# Designing a minibinder against a single-stranded DNA-binding protein

The target is a single-stranded DNA-binding protein from an unclassified Porphyromonas.

Target sequence: MSQHSSINHVYLVGLVEEEPEVRYFGYDALEVRLRLMTIEHLPKPDGSTRELKLWHQLSARGGVAKSIECEVHSGAMLEVFGSLRYYRDTDRHGVSRNITEIEVNRIHILHKASRGNTSPSSEMPAPLDELDWSSFAPSSDEDPMA

Starting binder sequence: DKLLRDVRRKMYLWIQEQGPEVSERYYSTGAHKELYAYIKKMVAYYAARGGSEEELIAALKEAFAPVLERLRQ

Predicted complex (target, then binder):
Amino acid sequence: MSQHSSINHVYLVGLVEEEPEVRYFGYDALEVRLRLMTIEHLPKPDGSTRELKLWHQLSARGGVAKSIECEVHSGAMLEVFGSLRYYRDTDRHGVSRNITEIEVNRIHILHKASRGNTSPSSEMPAPLDELDWSSFAPSSDEDPMA
Amino acid sequence: DKLLRDVRRKMYLWIQEQGPEVSERYYSTGAHKELYAYIKKMVAYYAARGGSEEELIAALKEAFAPVLERLRQ
Repeated sequence: MSQHSSINHVYLVGLVEEEPEVRYFGYDALEVRLRLMTIEHLPKPDGSTRELKLWHQLSARGGVAKSIECEVHSGAMLEVFGSLRYYRDTDRHGVSRNITEIEVNRIHILHKASRGNTSPSSEMPAPLDELDWSSFAPSSDEDPMA
Repeated sequence: DKLLRDVRRKMYLWIQEQGPEVSERYYSTGAHKELYAYIKKMVAYYAARGGSEEELIAALKEAFAPVLERLRQ
């Protein structure tokens, strides 16, 4: 008597281009977002190849998100099993866009990135107060309305 | 590394404890990416000196205090 389900499966193998973004919701919940880049090498008539690069937006919650948080870094190769999700995102100016994401159900790490701690000397990092904060300080209501 | 992950988690949760507006700006402005980059450098520094996670967390909270102040604005 159960209804038959449709199939909504996505299978990807690709490169984690940027460090996964982690967002925590209280102490026991998290969401992970990351981009997975796939490269296809397509033949051309002259015998050379061209690359087709696609960037896939992934999201994960629950146990899979925790696994990604613990084990996945920029430069990793992943095998991803997921489902397509579509939703509308409306910004504060009222502009609406359709978003396509892949909700990750399971992953396997095929290849880990090399660790990036490459400096042989462990010098004290520069203080954060020397960073250029102007690029992400949105709190100025004195912004000219030009 | 387990140290890097543990420290990132503790620092991110500490930021979230500062309140919903700070937490929102932390992610929307990209400050979380800059903090993570800084955490990686500090982990490397403390690991080379045999420093403890507790000392590292304390140092990170002190270093990030100016960023919190800006996020509250």

All structures and binding effects described here are predicted by computation, and none has been measured.

## Helices 2 and 3 of the binder

What happens when A31G and K41N are made together in helix 3? The mutant comes out behind in the prediction, so the starting design remains the reference, the best design so far. Binder Ala31 originally rests against target Phe136, and binder Lys41 against target Pro125, but the mutant cannot be placed reliably on the target. Glycine and asparagine both tend to weaken helices, so either replacement could be responsible.

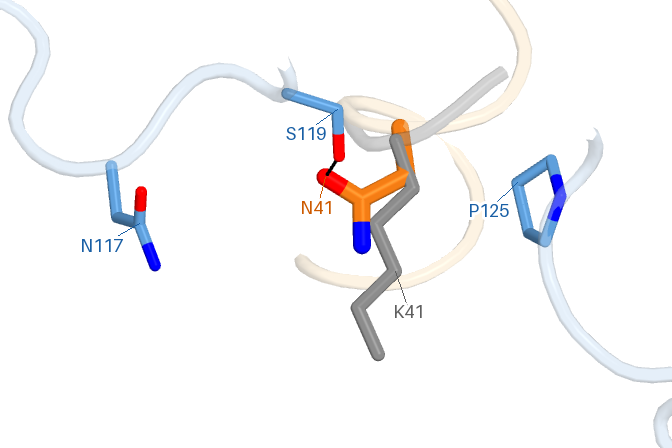
The K41N site is shown near target Asn117, Ser119 and Pro125, with the old side chain in gray, the new one in orange and target residues in blue. Throughout, dashed lines are the polar contacts of just the one model drawn; the discussion ignores those that don't recur across predictions.

How does K41I fare on its own? The calculation disfavors it. Where the binder's lysine lies against target Pro125, isoleucine leaves no dependable model of the complex. A shorter, branched, uncharged side chain may lack the reach or the charge this position needs.

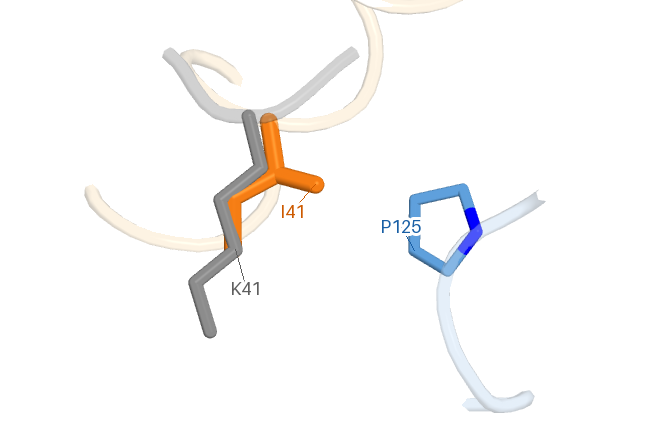
K41I is shown beside target Pro125.

What about H32Q, earlier in the same helix? This mutant falls behind in the prediction. Binder His32 only grazes target Glu21, yet with glutamine the binder finds no convincing placement. So light a contact does not readily explain the result.

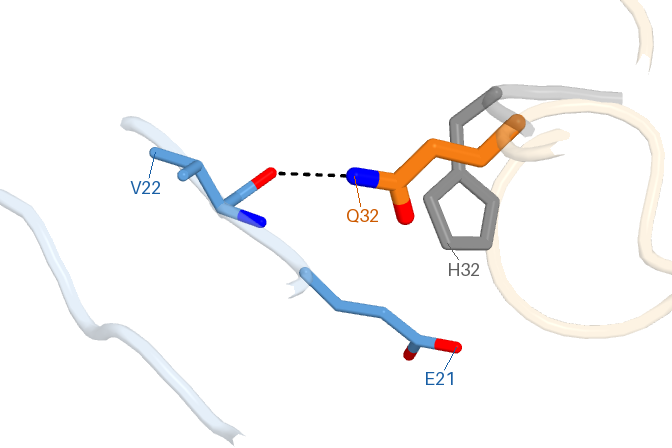
H32Q appears with target Glu21 and Val22.

Does T29S, in helix 2, make a difference? The prediction is about level with the reference, and threonine stays. Binder Thr29 touches target Phe136 and Pro138, while serine, a methyl group smaller, keeps only Phe136. Elsewhere, binder Asp1 gains a salt bridge to target Arg115. These changes may be minor, or they may cancel.

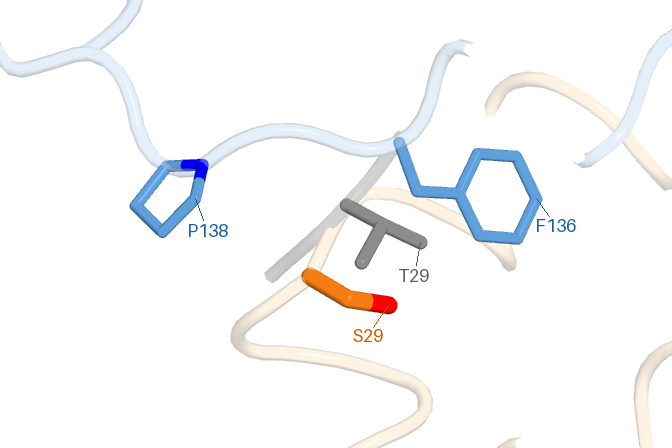
T29S is drawn with target Phe136 and Pro138.

What does E24Y do in helix 2? It is disfavored by the calculation. Binder Glu24 has no lasting contact with the target, and the mutant's position is too uncertain to interpret. The replacement trades a negative charge for a bulky ring, but the contacts do not reveal why that matters.

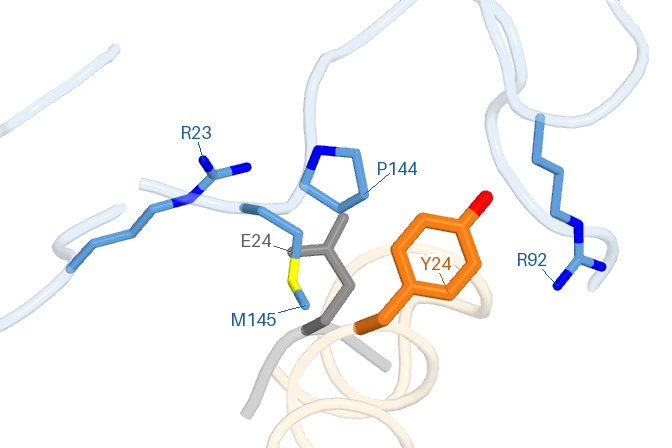
E24Y is shown with target Arg23, Arg92, Pro144 and Met145.

And S23N, one position earlier? This mutant comes out ahead in the prediction and becomes the reference. Binder Ser23 makes no consistent contact, whereas the longer asparagine just reaches target Arg23. In helix 3, binder Arg49 gains hydrogen bonds to the backbone of target Ser121 and Ser122, and settles against Ser122 as binder Tyr45 leaves it. The benefit may therefore be partly indirect.

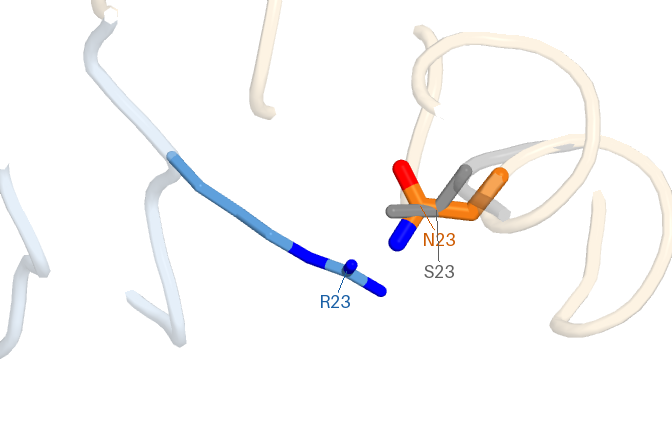
S23N is shown next to target Arg23.

## Helices 1 and 2 along the target's strand

What follows from Q16Y in helix 1? The calculation favors it, and it joins S23N in the reference. Binder Gln16 only brushes target Tyr24, Phe25 and Gly26, while tyrosine lies against target Phe25, Gly26 and Tyr27, where the strand runs into a loop. Binder Glu17 now touches and hydrogen-bonds to target Tyr27, and binder Asn23 bonds to the backbone of target Tyr24, although binder Arg8 loses its hydrogen bond to that residue. The broad ring probably covers this aromatic patch better than an amide can.

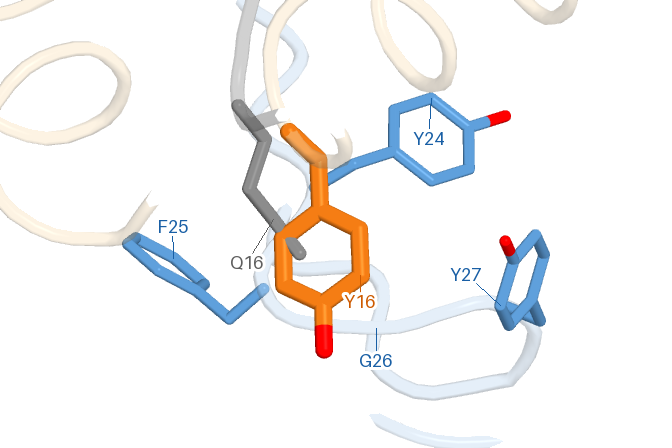
Q16Y appears with target Tyr24, Phe25, Gly26 and Tyr27.

How does the neighboring replacement E17H turn out? It trails the reference in the prediction. Like glutamate, histidine touches and hydrogen-bonds to target Tyr27, so the local contacts offer no explanation. The losses are distant: binder Glu34 and Val67 leave target Trp133, and binder Ala63 leaves target Leu128.

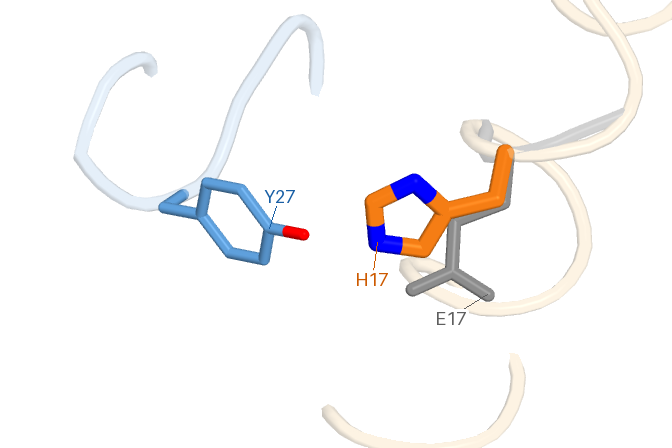
E17H is shown near target Tyr27, with the old binder laid onto the new pose.

What comes of pairing L4A in helix 1 with Y26F in helix 2? The pair is favored by the calculation, and both replacements are carried forward. Neither position holds a stable contact with the target before or after. Binder Arg5, however, stops leaning on target Glu69 and Cys70, and forms a salt bridge with target Glu19 and a hydrogen bond to the backbone of Glu69. Binder Asp1 also gains a hydrogen bond to target His73. This polar network may account for the gain, though neither replacement can be credited alone.

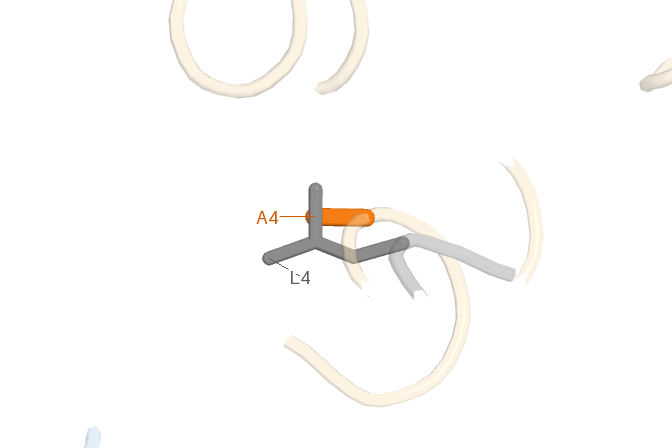
L4A is shown with no target residue close enough to draw.

Where does R9Y, in the middle of helix 1, leave the design? It comes out far behind in the prediction. Tyrosine preserves the arginine's contact with target Tyr24 and adds a hydrogen bond to the backbone of target Tyr27, while binder Arg8 gains a salt bridge to target Glu69. But binder Arg5 loses its links to target Glu19 and Val72, and binder Asp1 its bond to target His73. The local gains seem not to repay that disruption.

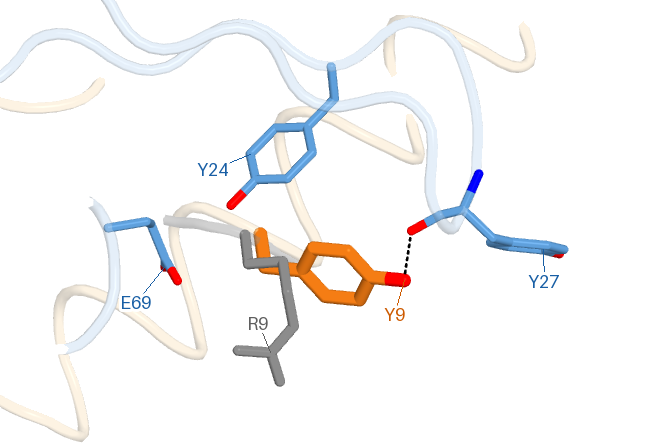
R9Y is drawn with target Tyr24, Tyr27 and Glu69.

What if D1L, at the binder's N-terminus, is combined with Y27R in helix 2? The calculation strongly disfavors this mutant. Leucine cannot keep the aspartate's hydrogen bond to target His73. Binder Tyr27 lies against target Arg23 and bonds to the backbone of target Tyr24; arginine keeps the first contact, loses the bond and brings like charges together. Binder Tyr16 and Glu17 also lose hold of the target's Tyr27. Repulsion is a plausible cause, but the two replacements are not tested separately.

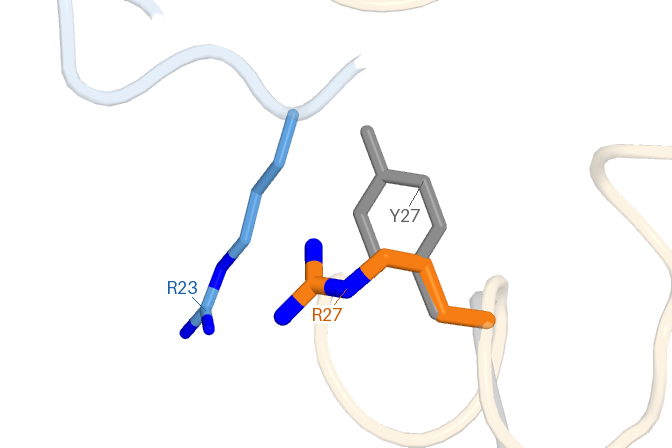
Y27R is shown beside target Arg23, with the old binder laid onto the new pose.

How do D1E and L13G fare together? They fall behind in the prediction. Binder Glu1 loses the aspartate's bond to target His73. In helix 1, binder Leu13 nestles against target Tyr24 and Tyr27, whereas glycine only skims target Gly26 and Tyr27. The binder shifts, and its Arg5 gives up its bonds to target Glu19, Glu69 and Val72. Removing a hydrophobic side chain and loosening the helix could explain this, although D1E may contribute.

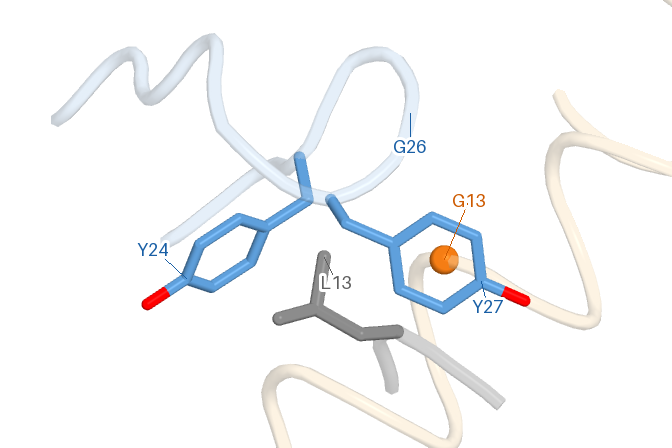
L13G appears with target Tyr24, Gly26 and Tyr27.

What is the effect of R8L in helix 1? It is disfavored by the calculation. Binder Arg8 rests on target Val22, while the shorter leucine finds no regular partner, suggesting that reach matters more here than hydrophobicity. Binder Arg9 gains a salt bridge to target Glu69, and binder Asp1 loses its bond to target His73.

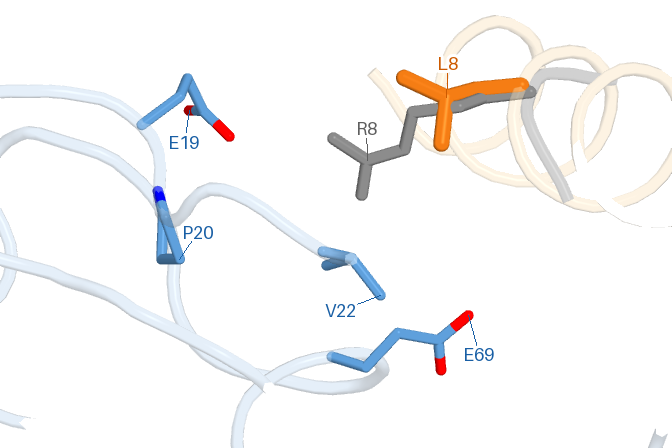
R8L is shown with target Glu19, Pro20, Val22 and Glu69.

## The target's proline-rich loop and the binder's N-terminal region

What does K41R do in helix 3? The prediction hardly moves, and the reference keeps lysine. Both side chains lie against target Pro125. Taken with the isoleucine and asparagine mutants, this suggests that a long, flexible, positively charged residue suits the position.

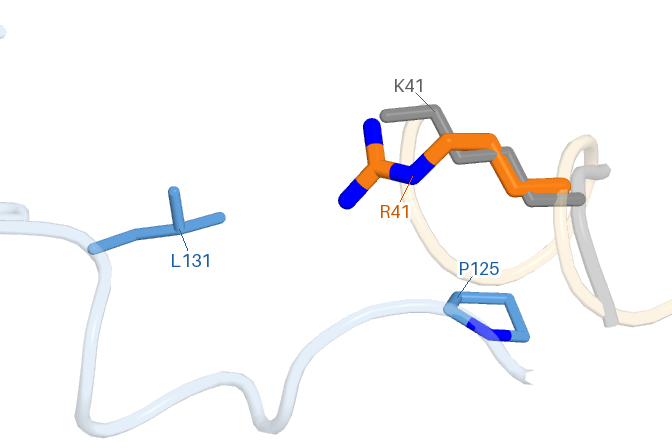
K41R is drawn with target Pro125 and Leu131.

How does D1Q perform at the N-terminus? It comes out about even in the calculation and is not retained. Glutamine touches target His73 without the aspartate's hydrogen bond, and binder Tyr38 picks up a contact with target Pro127. That bond appears dispensable, so its loss alone is unlikely to explain the earlier setbacks.

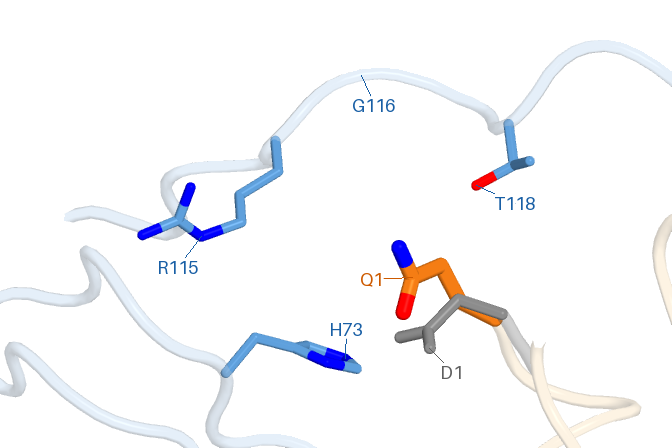
D1Q appears with target His73, Arg115, Gly116 and Thr118.

What happens with A63P in helix 4? The calculation has no clear preference, so alanine stays. Proline often strains a helix, but here it keeps the alanine's contact with target Leu128. Binder Tyr38 gains interactions with target Pro127, Leu128 and Leu131, while binder Ala48 leaves target Pro120 and binder Pro66 leaves target Asp129. The gains and losses may balance.

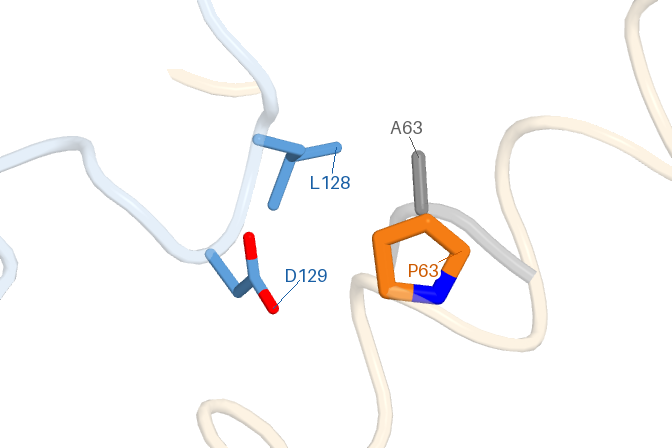
A63P is shown beside target Leu128 and Asp129.

Does A44S, in helix 3, change the picture? It roughly ties with the reference in the prediction and is set aside. Either residue uses its backbone to hydrogen-bond to the backbone of target Ser121, which may be why the added hydroxyl matters little. Binder Glu34 loses contact with target Phe136 at no evident cost.

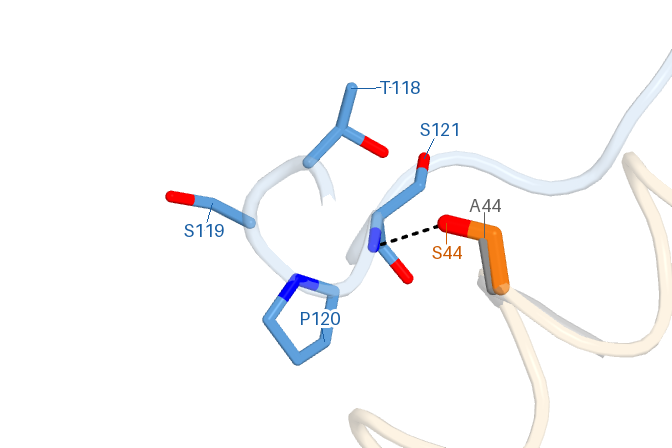
A44S is drawn with target Thr118, Ser119, Pro120 and Ser121.

And R9L, back in helix 1? This mutant lands far behind in the prediction. Leucine still touches target Tyr24, but binder Arg5 loses its salt bridge to target Glu19 and its bonds to the backbone of target Glu69 and Val72. Since tyrosine causes a similar disruption, binder Arg9 may help position this end of the helix through its charge or shape.

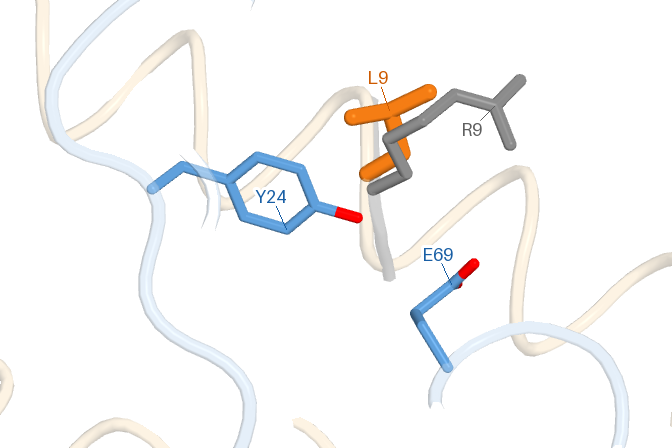
R9L appears with target Tyr24 and Glu69.

What does R49A do in helix 3? The prediction is essentially unchanged, and arginine stays. Although binder Arg49 reaches target Ser121 and Ser122 in the S23N mutant, it has no persistent contact in the current reference, and neither does alanine. There is apparently little to lose.

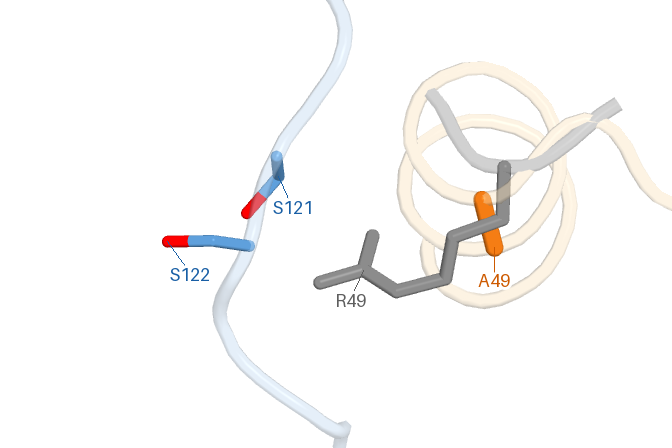
R49A is shown near target Ser121 and Ser122.

## The interface as a whole

The best design carries L4A, Q16Y, S23N and Y26F. It comes out far ahead of the starting design in the prediction, and its interface is modelled with confidence.

Final binder sequence: DKLARDVRRKMYLWIYEQGPEVNERFYSTGAHKELYAYIKKMVAYYAARGGSEEELIAALKEAFAPVLERLRQ

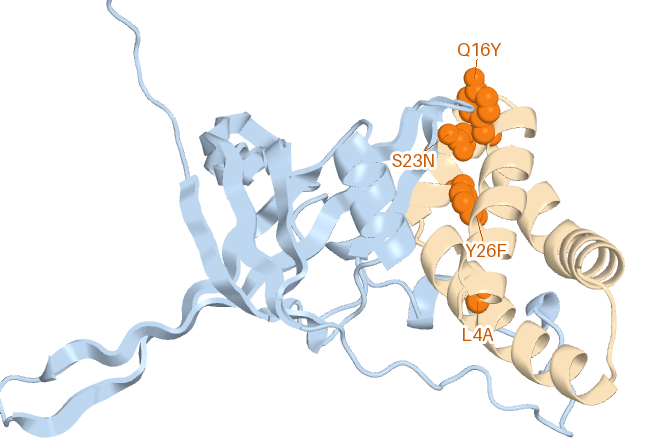
The final complex is shown with the target in pale blue, the binder in pale orange and the side chains that differ from the start as orange spheres.

Along the target's strand and adjoining loop, from Val22 to Tyr27, the predictions favor broad side-chain coverage combined with hydrogen bonds. Binder Arg8, Tyr12, Leu13 and Tyr16 provide the coverage, with an aromatic ring preferred to glutamine at position 16. Binder Asn23 and Tyr27 bond to the backbone of target Tyr24, and binder Glu17 bonds to target Tyr27. Nearby, the favored arrangement has binder Arg5 linking target Glu19 with the backbone of target Glu69 and Val72, and keeps arginine at binder position 9.

Against the target's proline-rich loop and the helical turns beyond it, the modelled interface is largely aromatic and hydrophobic. Binder Tyr38, Met42 and Tyr45 gather around target Pro125, binder Phe64 meets target Leu128, and binder Val67 meets target Trp133, though no mutant tests these binder residues. Position 41 does best with lysine or arginine, while binder positions 1, 29, 44, 49 and 63 each tolerate at least one alternative.

The predictions argue against trading binder Arg8 or Arg9 for leucine, Arg9 for tyrosine, or Lys41 for isoleucine. They also favor keeping binder Glu17, Glu24 and His32, for reasons the contacts leave unclear. On the weaker evidence of paired replacements, they disfavor glycine at binder position 13 and a positive charge facing target Arg23.